The target was an acetyltransferase (GNAT) domain-containing protein from Bacteroidota.

Target sequence: MITISNFNKSDQREAKNFVLNIQNVEFLLGFTEAEQPDLGDLEKFYSNGGFWVAKTDNEIIGTIGLQRLNDSNGILRKMFVKKEYRGKAFGISQQLFDTLIDFAKANEIKNIWLDTPGIATASHKFYERNGFRPADKTNLPQGYVYPDRNSKIYTRTIN

Starting minibinder sequence: NLQEYIREGAEIAKRLFRDDISDDEEERYADEMEELMDEIEEELAALAAEISASSGRSRAALEREYNALRAYLRYLKIMVSPFEF

Predicted starting complex, target first:
Amino acid sequence: MITISNFNKSDQREAKNFVLNIQNVEFLLGFTEAEQPDLGDLEKFYSNGGFWVAKTDNEIIGTIGLQRLNDSNGILRKMFVKKEYRGKAFGISQQLFDTLIDFAKANEIKNIWLDTPGIATASHKFYERNGFRPADKTNLPQGYVYPDRNSKIYTRTIN
Amino acid sequence: NLQEYIREGAEIAKRLFRDDISDDEEERYADEMEELMDEIEEELAALAAEISASSGRSRAALEREYNALRAYLRYLKIMVSPFEF
Repeated sequence: MITISNFNKSDQREAKNFVLNIQNVEFLLGFTEAEQPDLGDLEKFYSNGGFWVAKTDNEIIGTIGLQRLNDSNGILRKMFVKKEYRGKAFGISQQLFDTLIDFAKANEIKNIWLDTPGIATASHKFYERNGFRPADKTNLPQGYVYPDRNSKIYTRTIN
Repeated sequence: NLQEYIREGAEIAKRLFRDDISDDEEERYADEMEELMDEIEEELAALAAEISASSGRSRAALEREYNALRAYLRYLKIMVSPFEF
């Protein structure tokens, strides 16, 4: 049975290793923990927002995080699903996303932001299907930090 | 064989990201892309074994081929995965 729940402090090591394994073993990205401020202490980093995990058989198989920048704006981060559990048949990416959106609504976070590589076509489709639209980098909320490269920026207004 | 993989990947991507794609078609072309990526992973494993058994200019040429194919695989994975990277 697959469940989605709030991150628990006891999940810290497993969640960190899950993300790094997808990034580095599966996707060959070469990202370090040191380069990712959230991975060292997920509870602290996401304390004003939320971090959620999908589990089956007590194993983490998916993650998503919402970093709250200010009263009205949040950043979607670290949405990953284990390879064996991907696809519309399981719908785990959608369930994780819907959980994040429900939290944003309940906590009056009005805008969700993210940036994604220009080549990440499936990501573009997923976000657009879920009500995100492209945004210009001149419209980013104060405090948003992103790499200066050909990344596409997406935002969704939460009603 | 990299050019052949690039040609195949581009065709699958064109079909997969068509605006009017049905759910059944999307699943089919996503499966085709996964099969292509699996083929590329098998080729990378074969090249790694060949590199281990080689030296000199032959090894250097194999390493260039390995690196180019690995970069293409990474590109495909990023293109087709709806994750926050």

All structures and binding effects described here were computed, and confirming them would take experiments.

The first candidate carried V80→S + E84→Q. Binder V80, in helix 3, only grazed target A122, while E84, in the C-terminal loop, lay against target L76 and R77 and hydrogen-bonded to the backbone of K78 and M79. Predicted binding was stronger, and this became the current lead. S80 remained peripheral, whereas Q84 kept the glutamate's contacts and added hydrogen bonds to target Y127 and the backbone of D115. An amide can donate hydrogen bonds as well as accept them, which may suit this site, although neither substitution was tested alone.

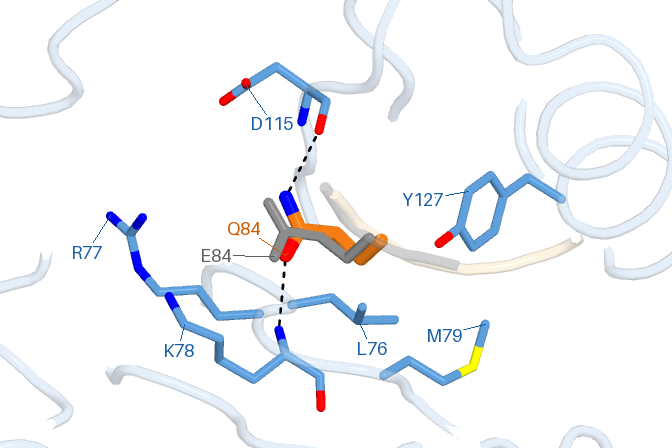
E84→Q, with the old side chain in gray, the new one in orange, and target L76, R77, K78, M79, D115 and Y127 in blue. Only one of the repeated predictions is pictured each time, with dashes for its possible hydrogen bonds; only those that persist from model to model count as bonds in the text.

Y75→L replaced a helix 3 tyrosine that rested on target I119. The substitution was expected to hurt binding. L75 made no lasting contact with the target, suggesting that the shorter side chain could not cover I119 as the ring had.

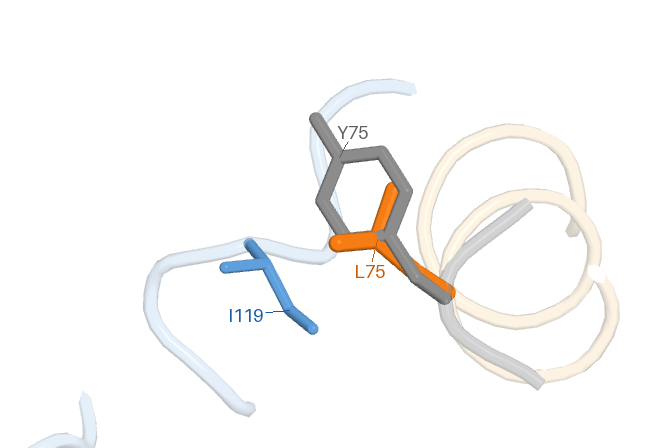
Y75→L beside target I119.

F17→H altered helix 1, where the phenylalanine lay across target T121, A122 and K125 and formed a backbone hydrogen bond with K125. Predicted binding was much weaker. H17 touched and hydrogen-bonded to T121 but lost the other two residues, and binder P82 lost contact with target A122. The smaller, more polar ring probably covered this patch poorly.

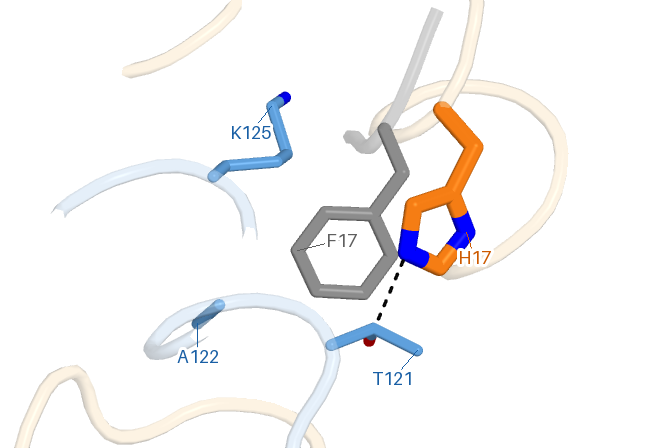
F17→H with target T121, A122 and K125.

F17→V put a small, branched side chain in place of the same ring over target T121, A122 and K125. This candidate was a far poorer predicted binder than the current lead. V17 held no stable target contact, and binder P82 again parted from A122. Together with the histidine result, this implied that the site needed both bulk and nonpolar character.

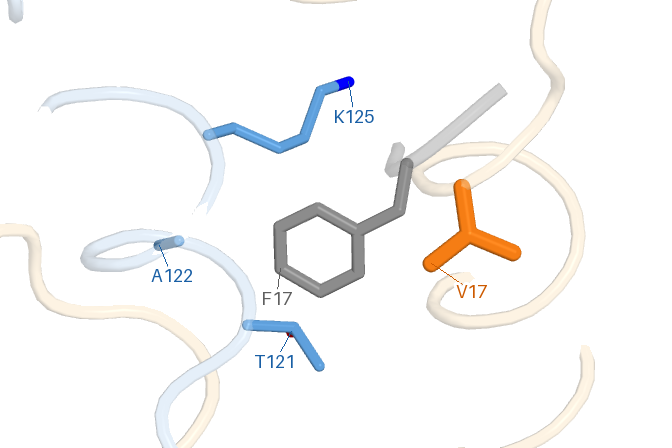
F17→V near target T121, A122 and K125.

K77→N shortened a helix 3 residue that hydrogen-bonded to the backbone of target E26 and leaned on F27. It was expected to enhance affinity and was carried forward. N77 retained both interactions. Elsewhere, binder L73 reached target L28 and binder Q84 reached L114, while other contacts disappeared, including the salt bridge from binder E34 to target K83. These mixed changes offered no clear explanation, though a shorter side chain may form the same hydrogen bond with less loss of flexibility.

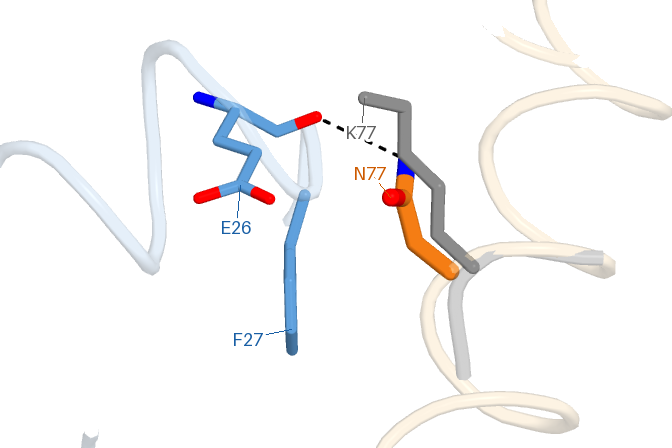
K77→N with target E26 and F27.

The next candidate combined I21→Q + N77→W. Binder I21, in the loop after helix 1, barely reached target K125 and R129, and N77 supplied the hydrogen bond to the target E26 backbone. Predicted binding was weaker. Q21 had no persistent target contact, and W77 lay against E26 and F27 without the hydrogen bond. Helix 3 also lost contacts with target L28 and L29. The bulky ring may have disturbed the seating of the helix, but its effect could not be separated from that of Q21.

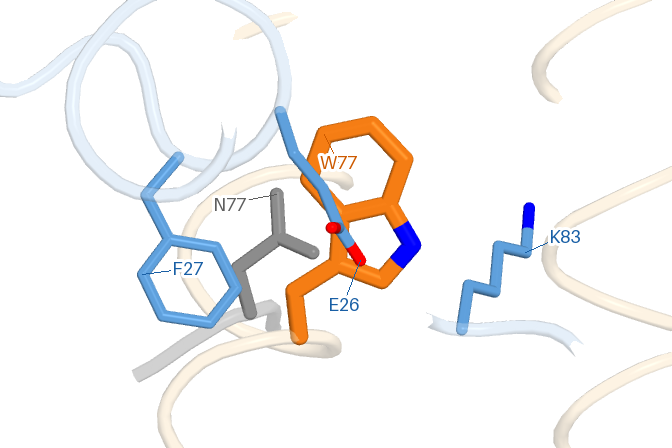
N77→W with target E26, F27 and K83.

P82→V changed a residue in the binder's C-terminal loop that sat against target A122 and F126. The result was a better predicted binder, which became the current lead. V82 touched the same two residues, while neighboring S81 gained contact with target F27 and a backbone hydrogen bond to S123. The salt bridge between binder E34 and target K83 also returned. Removing proline's backbone constraint may have let the loop settle more closely while keeping a nonpolar side chain in place.

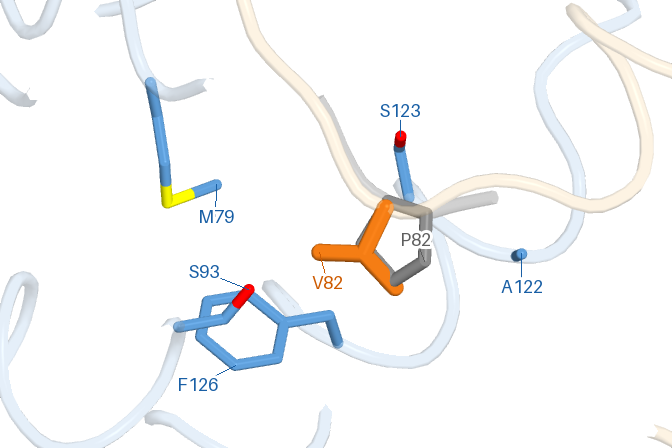
P82→V among target M79, S93, A122, S123 and F126.

N77→L exchanged the amide that bonded to the target E26 backbone and touched F27 for a hydrocarbon of similar size. It was expected to reduce affinity. L77 still contacted both residues but could not form the hydrogen bond, and binder I78 lost contact with target L29. Lysine and asparagine had both made this bond, whereas tryptophan and leucine had not, suggesting that the position needed a well-placed donor.

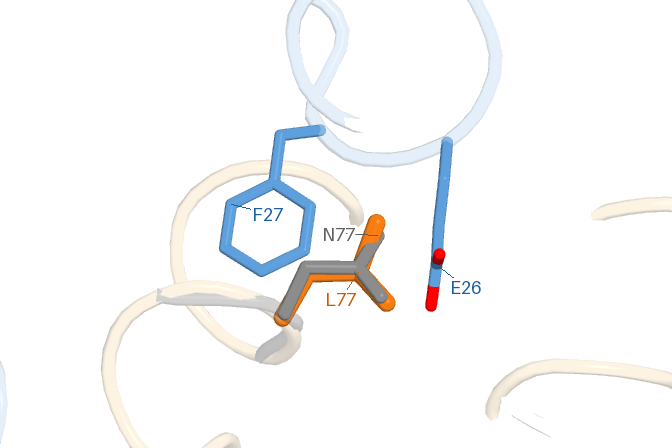
N77→L beside target E26 and F27.

R70→K was a conservative substitution in helix 3, where the arginine lay along target L28. Predicted binding was essentially unchanged, so the current lead was retained. K70 made the same contact, probably because the hydrocarbon stem of either side chain can rest against a leucine.

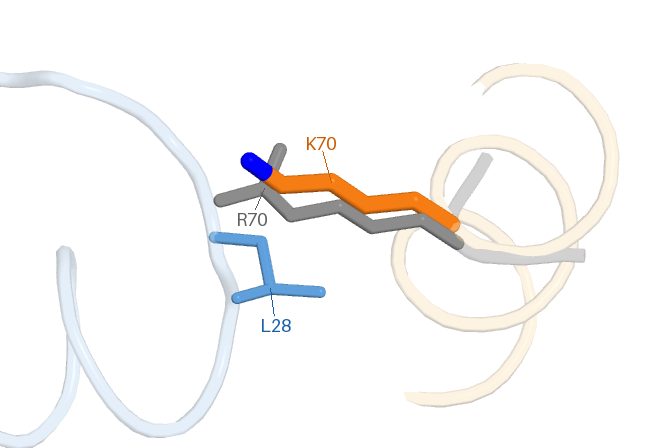
R70→K next to target L28.

E26→A + R70→K paired that substitution beside target L28 with one in helix 2, where binder E26 formed salt bridges with target K88 and R129. The pair was expected to hurt binding. K70 again touched L28, but A26 made no consistent target contact. Because R70→K alone had been neutral, the lost salt bridges were the likely cause.

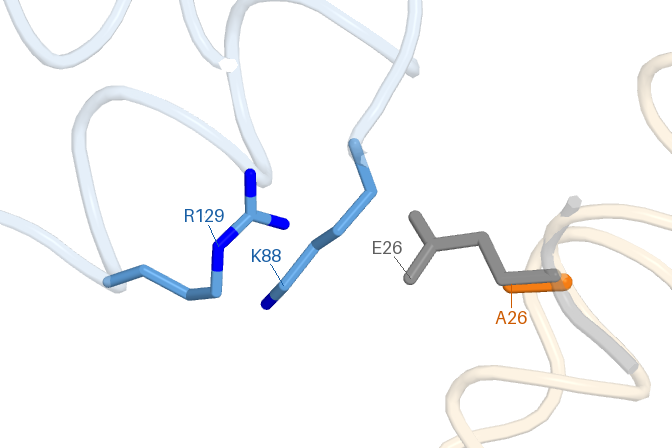
E26→A with target K88 and R129.

E26→R reversed the charge of the binder residue that bridged target K88 and R129. This candidate was a poorer predicted binder. R26 placed a positive charge near R129, binder D23 lost its own salt bridge to K88, and binder I78 lost contact with target L29 and P117. Charge repulsion probably contributed, and both substitutions at position 26 pointed to a preference for an acidic residue.

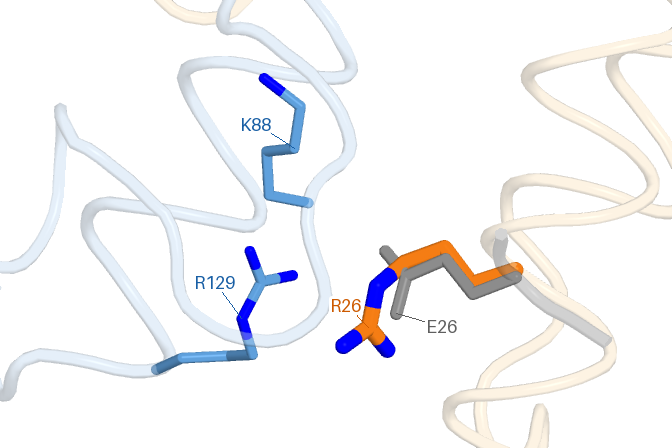
E26→R facing target K88 and R129.

S80→T added a methyl group to a helix 3 residue that only brushed target A122. It was expected neither to help nor to hurt appreciably, and was not kept. T80 was just as marginal to the interface, which likely explained the tolerance.

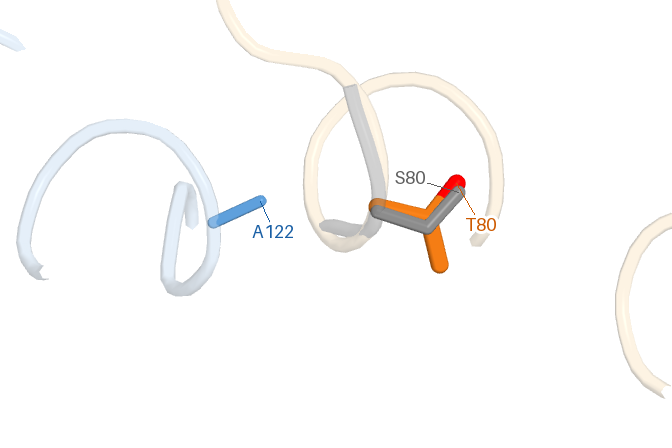
S80→T near target A122.

V82→I enlarged the loop residue lying against target A122 and F126. Predicted affinity stayed about the same, and valine was retained. I82 contacted the same pair, so the extra carbon apparently added little. The salt bridge from binder E34 to target K83 was absent, with no evident net cost.

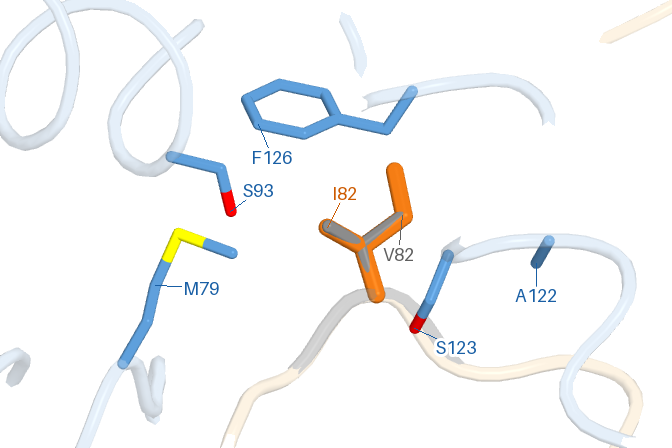
V82→I among target M79, S93, A122, S123 and F126.

E34→F replaced the helix 2 glutamate of that salt bridge to target K83 with an aromatic residue. The candidate was a comparable predicted binder and did not displace the current lead. F34 packed against K83 instead. Either this contact compensated or the salt bridge contributed little, as its coming and going in earlier candidates suggested.

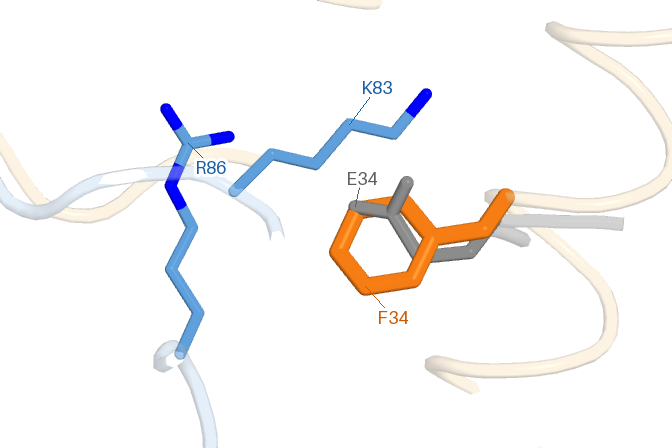
E34→F with target K83 and R86.

R74→H + F85→A altered helix 3 and the C-terminus. Binder R74 lay against target L28 and L29, while F85 contacted target L29, F31 and P117 and shared a backbone hydrogen bond with K78. Predicted binding was weaker, and neither substitution was kept. H74 touched F27 and L28 and bonded to the F27 backbone, but no longer reached L29. A85 made backbone hydrogen bonds with Q23 and K78 but lost the ring's nonpolar contacts, and binder R70 and L73 came away from target L28. Reduced coverage of this hydrophobic surface was a plausible cause, though the two effects were not isolated.

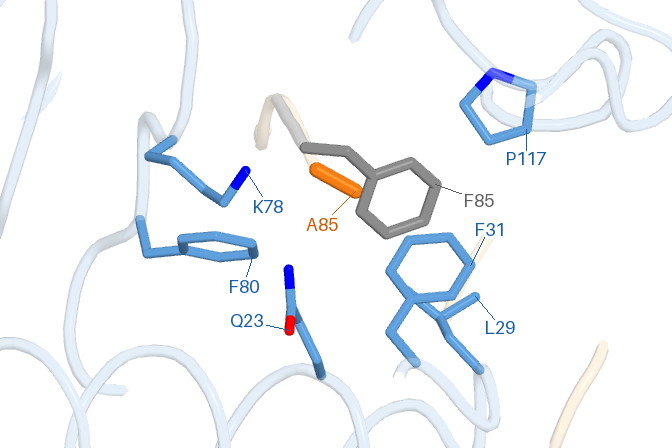
F85→A with target Q23, L29, F31, K78, F80 and P117.

The best design overall was the lead established by P82→V, carrying K77→N + V80→S + P82→V + E84→Q. Its predicted binding was much stronger than that of the starting design, and its interface was modelled with confidence.

Final sequence: NLQEYIREGAEIAKRLFRDDISDDEEERYADEMEELMDEIEEELAALAAEISASSGRSRAALEREYNALRAYLRYLNIMSSVFQF

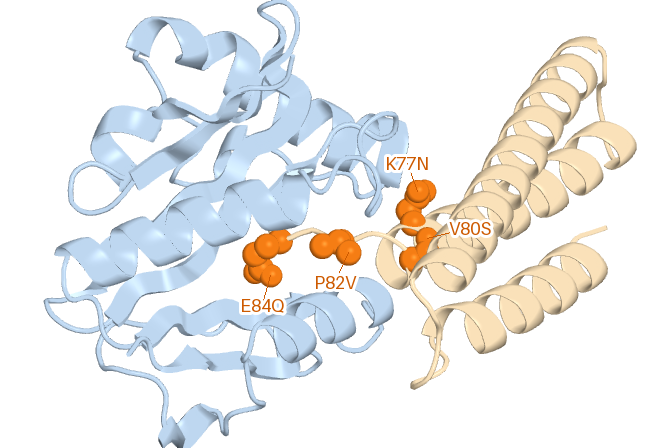
The final complex, with the target in pale blue, the binder in pale orange and the side chains that differ from the start as orange spheres.

For this target, the predictions favored a large nonpolar ring at binder position 17 over target T121, A122 and K125, where substitutions had the largest predicted cost. They also favored tyrosine at 75 against target I119, an acid at 26 facing target K88 and R129, a compact donor at 77 for the target E26 backbone, and valine or isoleucine at 82 against target A122 and F126. Binder Q84, with its hydrogen bonds, and R74 and F85, on the hydrophobic surface around target L29, appeared worth keeping, though each was assessed only in a pair. Binder I78, M79 and F83 made extensive contacts but were never varied, while positions 34, 70 and 80 tolerated the single substitutions tried in them. The predictions argued against smaller side chains at 17 or 75, removing or reversing the charge at 26, and giving up the hydrogen bond at 77 for nonpolar bulk.